# Redesigning a nanobody against ribosomal protein uL24

The target was large ribosomal subunit protein uL24 from the Terrabacteria group.

Target sequence: MMRKIVKGDEVEVIAGRNKGERGTVRKYIVESDRVVIEGVNLVKKHMKQGRARQAGIIEVEAPLHVSNVMLVEPGTDEPTRVGIRKDADGKNERFSKKTGNSIPNPNA

Starting nanobody, numbered sequentially along the chain: QLQLVESGGGLVQAGGSMRLSCAASGSIDDDLVGWHRQAPGKQRELVAAIYDEITYYDDSVKGRFTISRDNTKNTVYLQMNSLKVEDTAVYYCARNDLVTDQWTYWGQGTQVTVSS

Predicted starting complex, target first:
């Protein structure tokens, strides 16, 4: 169960209103294949209703579908598609399809 | 799966202070976490919430309660000062699911009783 994009990756948004924005993946939401990206796709969340004033509003990063982001490869600082392959020990590892370099797990 | 456990409740005199803890079985540093309370005969209400560095407080507790987080301990705190009898309730912590906007992983609750 190896995902191409994981918490801690630097990503760039490649589609929609946030296109070109970058940030660190804060959370991967498995059930919907969405990611929460620090500082990206900020929306207002009403914590309490029934007030005409805007009291009780906080900003949160709304999740984006993973198909709308690309990994920014460490070292090159360029967006890349990600592949999965076996390493010398037979374990799955991520690699950059652009460079062929392995992509370390930022949570290891 | 994530579990949240509340602790720190008890009996306290009006005007007193108490700190509640919400200990998580895993990381919650990227989550929207909230303290709720339910007084006898009342509906559960959100009291305070924290998301990253952003906090929210219900008007009834502003200036008296402080929510905080210690990510090294996977714990969210509620510091309650200048307690009033009206603060008597079972206090619960929960995580908000940002996709569905539902509070999940409710703890068992911790009783806070404020006597005059």
């Amino acid at each position: 169960m190896m995902r191409k994009i994981v918490k801690g990756d630097e990503v760039e948004v490649i589609a929609g209103r946030n296109k070109g924005e970058r940030g660190t993946v804060r959370k991967y939401i498995v059930e919907s294949d969405r990611v929460v990206i620090e500082g990206v796709n900020l929306v207002k969340k009403h914590m309490k209703q029934g007030r005409a004033r805007q009291a009780g509003i906080i900003e949160v990063e709304a999740p984006l579908h993973v198909s709308n982001v690309m990994l920014v490869e460490p070292g090159t600082d360029e967006p890349t598609r990600v592949g999965i392959r076996k390493d010398a020990d037979g374990k799955n590892e991520r690699f950059s399809k652009k460079t062929g370099n392995s992509i370390p797990n930022p949570n290891a | 799966q994530l579990q949240l456990v509340e602790s720190g409740g008890g009996l306290v005199q009006a005007g007193g202070s108490m700190r509640l803890s919400c200990a998580a079985s895993g990381s919650i540093d990227d989550d929207l976490v909230g303290w709720h309370r339910q007084a006898p005969g009342k509906q559960r209400e959100l009291v305070a919430a924290i998301y990253d560095e952003i906090t929210y407080y219900d008007d009834s507790v502003k200036g008296r309660f402080t929510i905080s987080r210690d990510n090294t301990k996977n714990t969210v705190y509620l510091q309650m000062n200048s307690l009033k009898v009206e603060d008597t309730a079972v206090y619960y912590c929960a995580r908000n699911d940002l996709v569905t906007d539902q509070w999940t992983y409710w703890g068992q609750g911790t009783q806070v009783t404020v006597s005059s």

All structures and binding effects described here were predicted by computation, and none was measured.

## The CDR loops and their partners

The first design, I54W+D101Y, was predicted to compromise affinity for the target. In the starting nanobody, Ile54 of CDR2 rested against target Ile58, and Asp101 of CDR3 formed a salt bridge with target Lys45. With aromatic rings at both positions, no reliable binding mode emerged. Crowding or the loss of the charge pair could have been responsible, and the starting sequence remained the current lead.

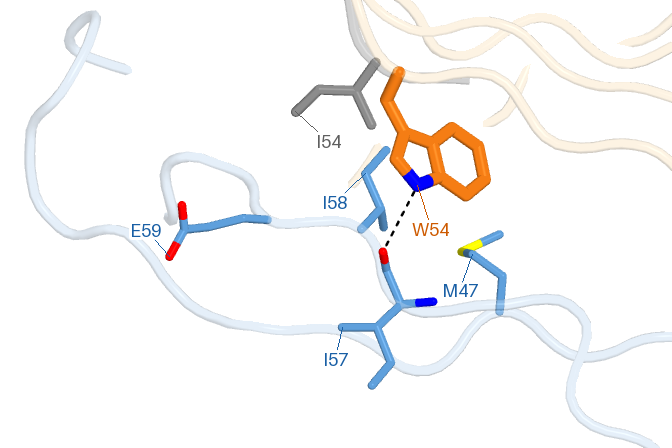
The I54W replacement, with the old side chain in gray, the new one in orange, and target Met47, Ile57, Ile58 and Glu59 in blue. Only one of the repeated predictions is pictured each time, with dashes for its possible hydrogen bonds; the description keeps to bonds found in a majority of the models.

The D29I+Y51F+V99E design was an affinity-reducing change in the model and was set aside. Binder position 29 lost its salt bridge to target Lys7, as did the neighboring Asp30. Phe51 still touched target Val60 but gave up the tyrosine's packing and hydrogen bond with target Glu61. In CDR3, Glu99 traded the valine's contacts with target Ile29 and Pro63 for a salt bridge to target Arg34, which apparently did not repay the combined losses.

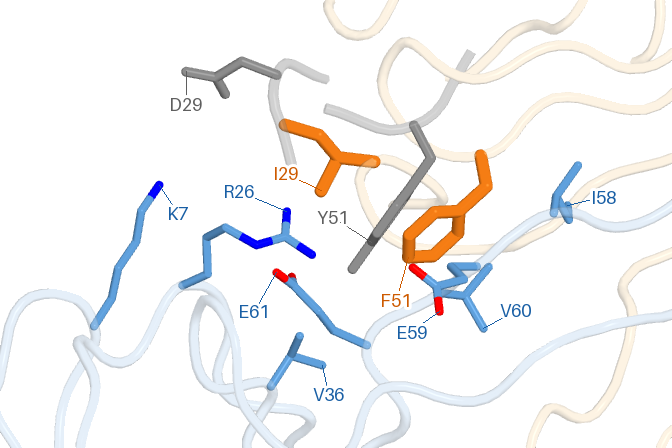
Y51F and D29I, shown with target residues including Lys7, Arg26, Val60 and Glu61.

Judged against the current lead, L32W+V99M conferred greatly diminished predicted binding. Binder Leu32 had nestled among target Lys45, Met47 and Ile58, while Val99 lay against target Ile29 and Pro63. The variant could not be placed on the target with confidence and was dropped. An indole may have been too large for the leucine's space, although the methionine's share was not separated.

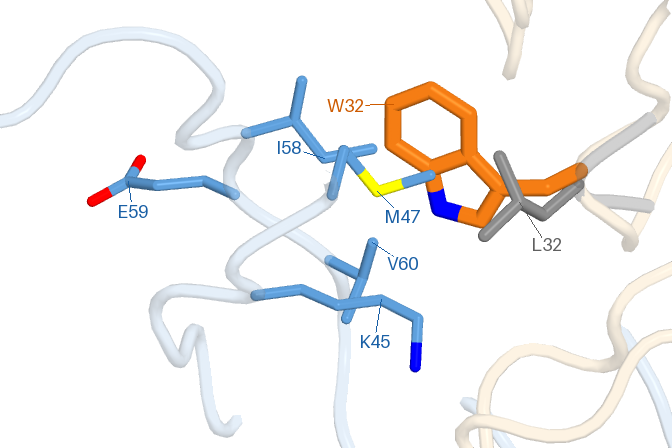
L32W laid onto the earlier design's pose, beside target Lys45, Met47, Ile58, Glu59 and Val60.

The Q102E replacement spared computed affinity. Neither glutamine nor glutamate at this CDR3 position kept a consistent contact with the target. Extra negative charge without a partner seemed to offer nothing, even against a protein so rich in lysine and arginine, and the current lead kept Gln102.

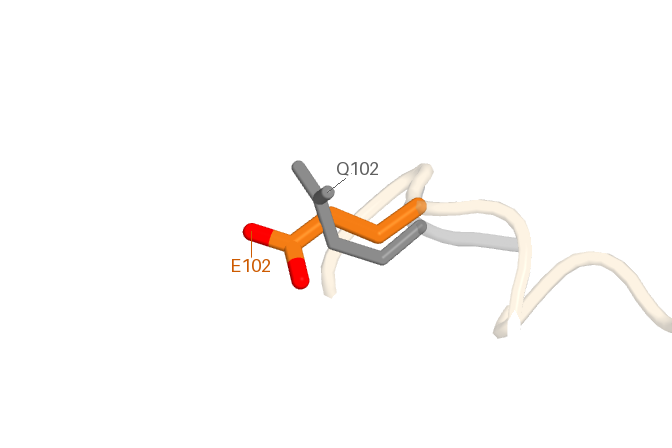
Q102E, with no target residue near enough to be drawn.

The L32R+R95E design was modelled as a strongly affinity-reducing change and was discarded. Binder Arg95 sat close to target Lys27, so reversing its charge might have relieved a repulsion. However, Arg32 put a positive charge where leucine had touched target Met47, Ile58 and the already positive Lys45. No dependable complex was obtained, and any benefit from Glu95 may have been hidden by that mismatch.

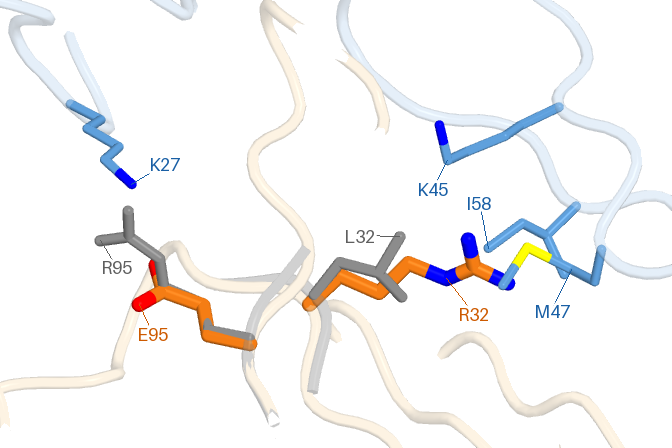
L32R and R95E superimposed on the earlier design's pose, with target Lys27, Lys45, Met47 and Ile58.

## Around target Arg26 and Pro63

Compared with the current lead, D30Y conferred improved predicted binding and was carried forward. Binder Asp30 had formed salt bridges with target Lys7 and Arg26 and had also leaned on the arginine. Tyr30 gave up the charge pairing but lay against Arg26 and hydrogen-bonded to it, while binder Leu98 gained a contact with target Lys45. Aromatic rings make good partners for arginine, and packing here may have been worth more than salt bridges that compete with water.

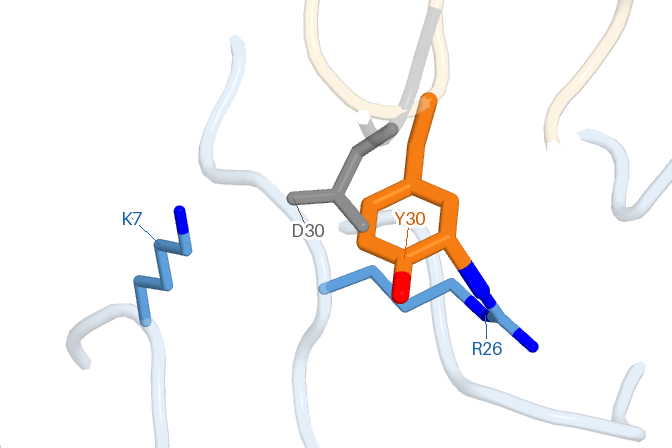
D30Y beside target Lys7 and Arg26.

On this Tyr30 background, V99I left expected affinity about where it was. Both valine and isoleucine touched target Arg34 and Pro63. The additional carbon found no new partner, and Val99 stayed.

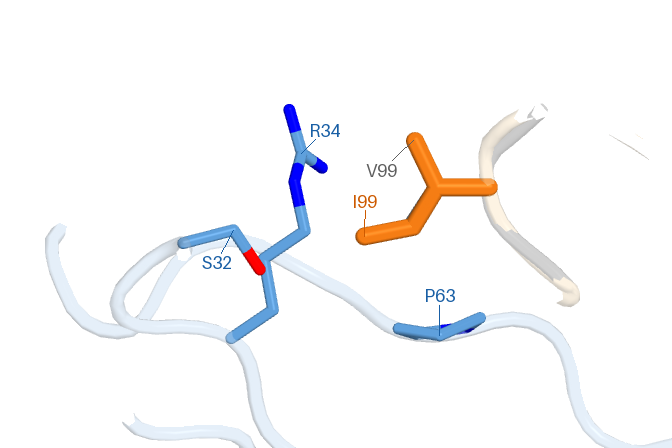
V99I with target Ser32, Arg34 and Pro63.

## CDR1 and CDR2 against the target's strands

The L32R+Y51F design sharply reduced predicted affinity and was not kept. In the current lead, Leu32 contacted target Lys45 and Ile58, while Tyr51 lay over target Val60 and Glu61 and hydrogen-bonded to the glutamate's side chain and backbone. The variant had no trustworthy placement. An earlier design with Phe51 had still docked, whereas neither design with Arg32 did, which cast more suspicion on the arginine.

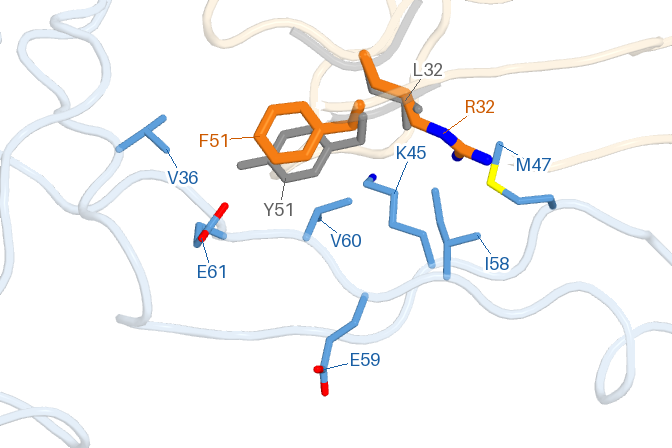
Y51F and L32R laid onto the earlier design's pose, with target residues including Lys45, Met47, Ile58, Val60 and Glu61.

Against the current lead, Y30D+I54K+N96W gave diminished binding in the model and was rejected. The restored Asp30 paired with target Lys7, and Lys54 kept the contact with target Ile58 while adding a hydrogen bond to the backbone of target Glu59. Trp96 only grazed target Lys45, to which the asparagine had hydrogen-bonded. The nanobody also shifted, bringing its Asp52 near the like-charged target Glu38 and parting its Tyr56 and Asp59 from target Lys48. Undoing the favorable Tyr30 probably contributed, so the other replacements were hard to judge.

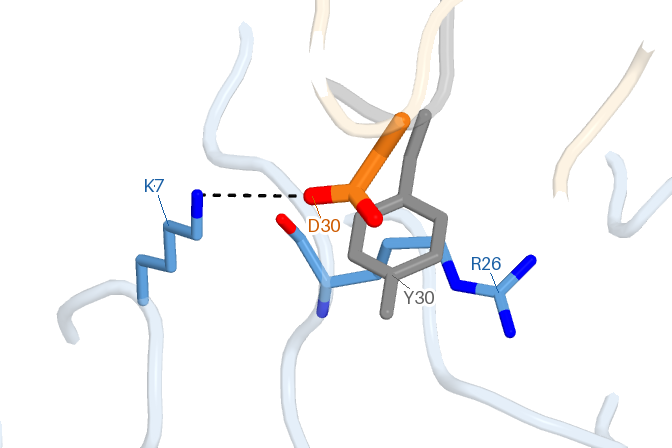
Y30D next to target Lys7 and Arg26.

The D31A replacement compromised predicted affinity, and Asp31 was retained. Alanine could not sustain the aspartate's salt bridge with target Lys27, and binder Tyr51 also lost a hydrogen bond to target Glu61. Because this replacement came alone, it gave direct evidence that position 31 mattered, plausibly by anchoring CDR1 and steadying the adjacent loop.

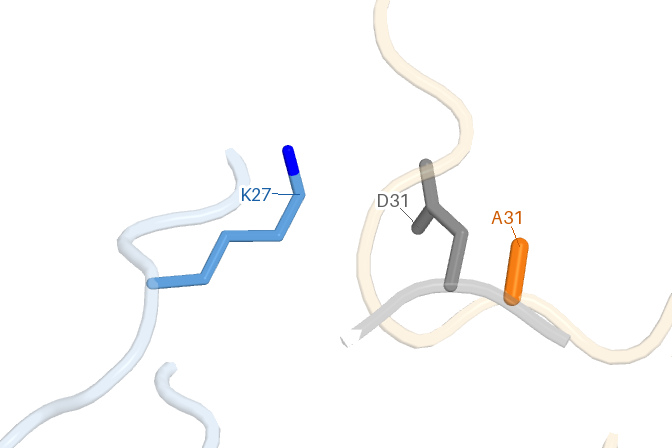
D31A opposite target Lys27.

In the modelled complex, Y30F+Y51E was a severely affinity-reducing change and went no further. Phe30 lacked the hydroxyl of the tyrosine that had hydrogen-bonded to target Arg26. Glu51 removed the ring covering target Val60 and introduced an acid where the binder faced target Glu61. That repulsion seemed the likelier cause, but there was no convincing structure in which to check it.

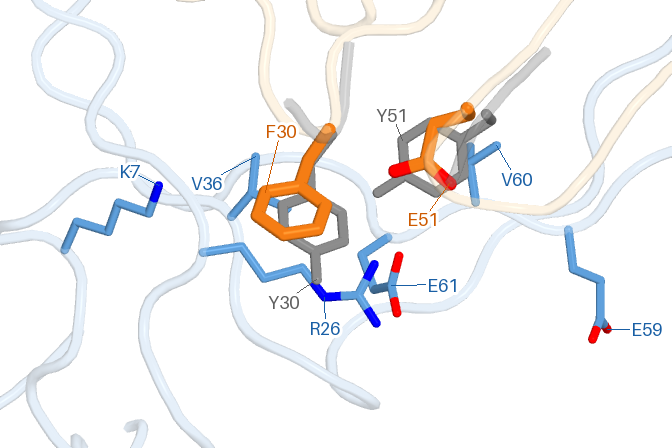
Y51E and Y30F with target residues including Lys7, Arg26, Val60 and Glu61.

Relative to the current lead, Y30D+T55P conferred weaker computed binding and was also dropped. Asp30 recovered its salt bridges to target Lys7 and Arg26, while Pro55 lost the threonine's marginal touch on target Ile58. Binder Leu32 and Ile54 came away from that isoleucine too, and Tyr56 left target Lys48. Proline may have distorted the CDR2 backbone, although the reversal at position 30 could have explained the decline by itself.

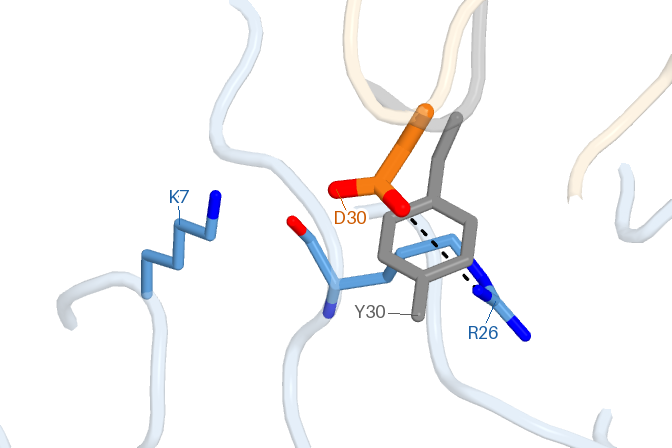
The Y30D replacement with target Lys7 and Arg26.

The Y51D+I54K pair badly compromised predicted affinity, leaving the current lead unchanged. No well-defined complex was found. Aspartate was presumably too short to replace Tyr51 over target Val60, and its charge was ill suited to target Glu61. Lys54, replacing the isoleucine beside target Ile58, had been accommodated in an earlier complex, so position 51 was the more probable source of trouble.

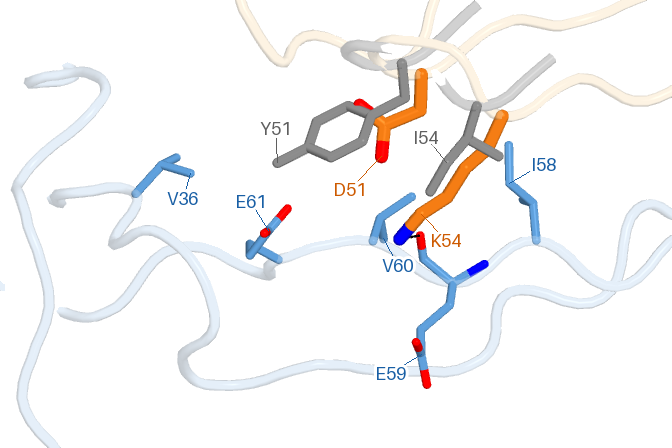
Y51D and I54K near target Val36 and the strand from Ile58 to Glu61.

## The target's Ile58 strand and Arg26 patch

The I54K+N96L+Q102E design was predicted to be an affinity-enhancing change, and it became the current lead with all three replacements. Lys54 stayed against target Ile58 and hydrogen-bonded to the backbone of target Glu59, a role that suits a long aliphatic chain ending in a donor. Leu96 lost the asparagine's hydrogen bond to target Lys45 and merely brushed target Met47.

Binder Tyr51 and Tyr56 both gained contact with target Ile58, although Tyr30 lost its hydrogen bond to target Arg26 and Leu98 left target Lys45. A closer fit along the Ile58 strand was a reasonable explanation. Q102E had been neutral alone, but the contributions of Lys54 and Leu96 could not be disentangled.

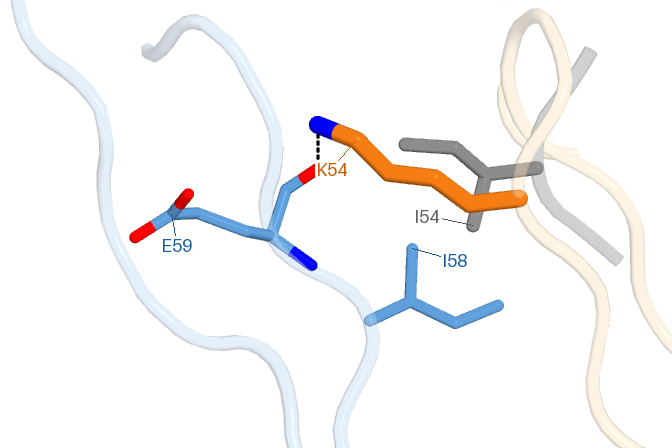
I54K alongside target Ile58 and Glu59.

Judged against this new lead, V33I conferred essentially no change in predicted binding and was not adopted on its own. Neither side chain at this CDR1 position engaged the target in any lasting way, consistent with a tolerated change outside the contact surface.

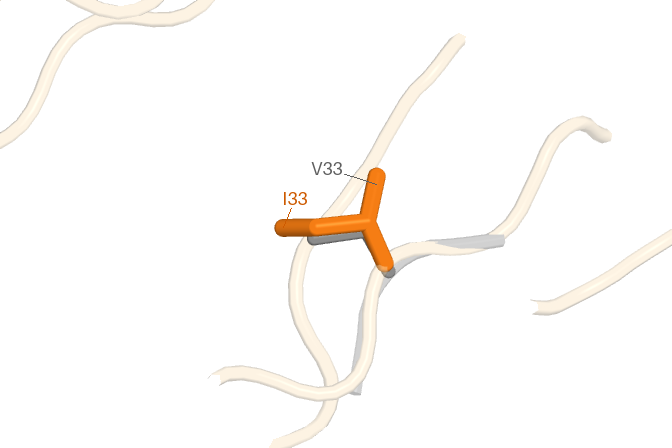
V33I, with no target residue close enough to appear.

The Y30P+V33I pair boosted computed affinity, and both replacements were carried forward. By this stage binder Tyr30 lay against target Arg26, Val36, Glu38 and Glu61, with a hydrogen bond to Glu38. Pro30 instead fitted against target Arg26, Lys27 and Val36. Binder Asp52 gained a salt bridge to Arg26 but also approached the like-charged target Glu61, and binder Leu32 lost touch with target Met47.

Ile33 again found no steady partner and had been neutral alone, so the gain most likely came from the proline. Its compact ring may have suited the patch while stiffening CDR1, though the mixed contact changes did not settle the reason.

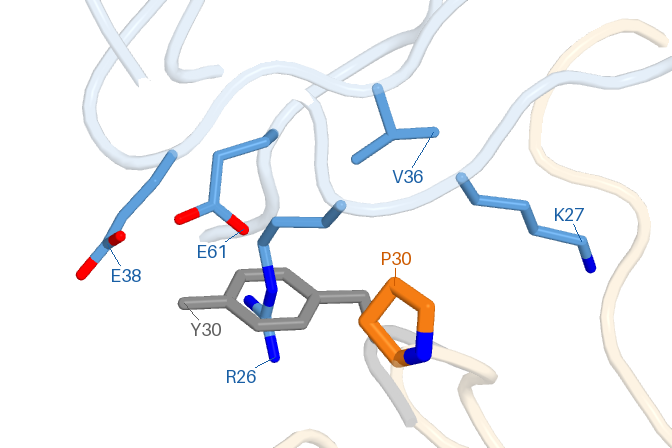
Y30P among target Arg26, Lys27, Val36, Glu38 and Glu61.

The L32F+Y51N+Y56W design was a strongly affinity-reducing change in the model and was discarded. Phe32 reached target Met47 and Val60 as well as Ile58, and Trp56 preserved the tyrosine's contacts with target Met47, Lys48, Gly56 and Ile58. Asn51, however, kept none of the tyrosine's hold on target Ile58, Val60 and Glu61. The nanobody moved, its Asp29 switching from target Arg26 to Lys27 and its Pro30 leaving both for target Ile29. Losing Tyr51 was a plausible cause, but the larger rings could also have pushed the binder out of register.

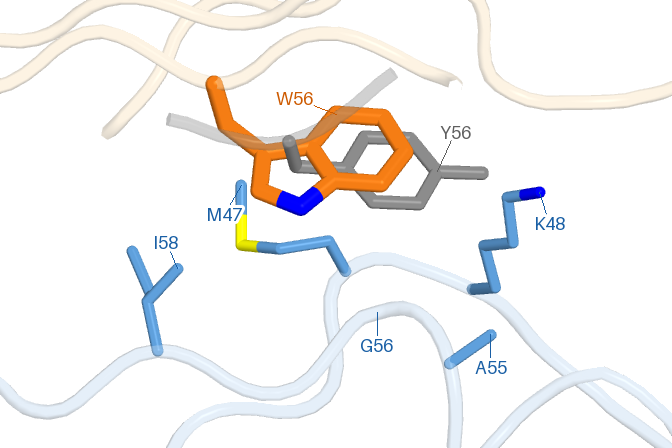
Y56W with target Met47, Lys48, Ala55, Gly56 and Ile58.

## The interface as a whole

The best design overall carried D30P+V33I+I54K+N96L+Q102E relative to the start. It was predicted to bind far better than the starting nanobody, and its interface was modelled with confidence.

Final sequence: QLQLVESGGGLVQAGGSMRLSCAASGSIDPDLIGWHRQAPGKQRELVAAIYDEKTYYDDSVKGRFTISRDNTKNTVYLQMNSLKVEDTAVYYCARLDLVTDEWTYWGQGTQVTVSS

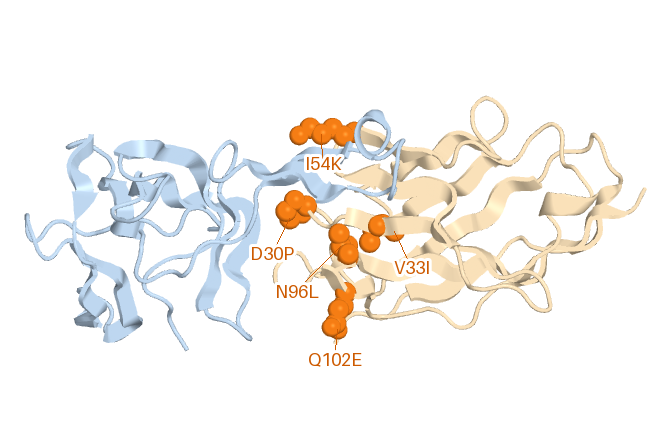
The final complex, with the target in pale blue, the binder in pale orange and the side chains that differ from the start as orange spheres.

The predictions favored a binder that covered the target's nonpolar Met47, Ile58 and Val60 and met the surrounding basic residues with well-placed acids. At the center, that meant a leucine at binder position 32 and a tyrosine at 51, able both to pack on the strand and to hydrogen-bond with target Glu61. Binder Tyr56 and framework Leu46 covered target Met47, while Leu98 and Val99 supplied aliphatic contacts to target Pro63. Lys54, reaching the backbone of target Glu59, was favored in company with Leu96 and Glu102.

At binder position 30, the models preferred a ring against target Arg26, ranking proline above tyrosine and tyrosine above aspartate. Next door they favored keeping Asp31 paired with target Lys27. Binder Asp29 and Asp52 met target Arg26, Asp59 met target Lys48, and Asp101 met target Lys45, although none of those acids was tested alone.

The predictions argued against bulky or charged residues at binder position 32 and against every replacement tried for Tyr51, with the caution that these always came alongside other changes. They also disfavored removing the acid at position 31, and showed no gain from conservative changes that reached no new partner on the target.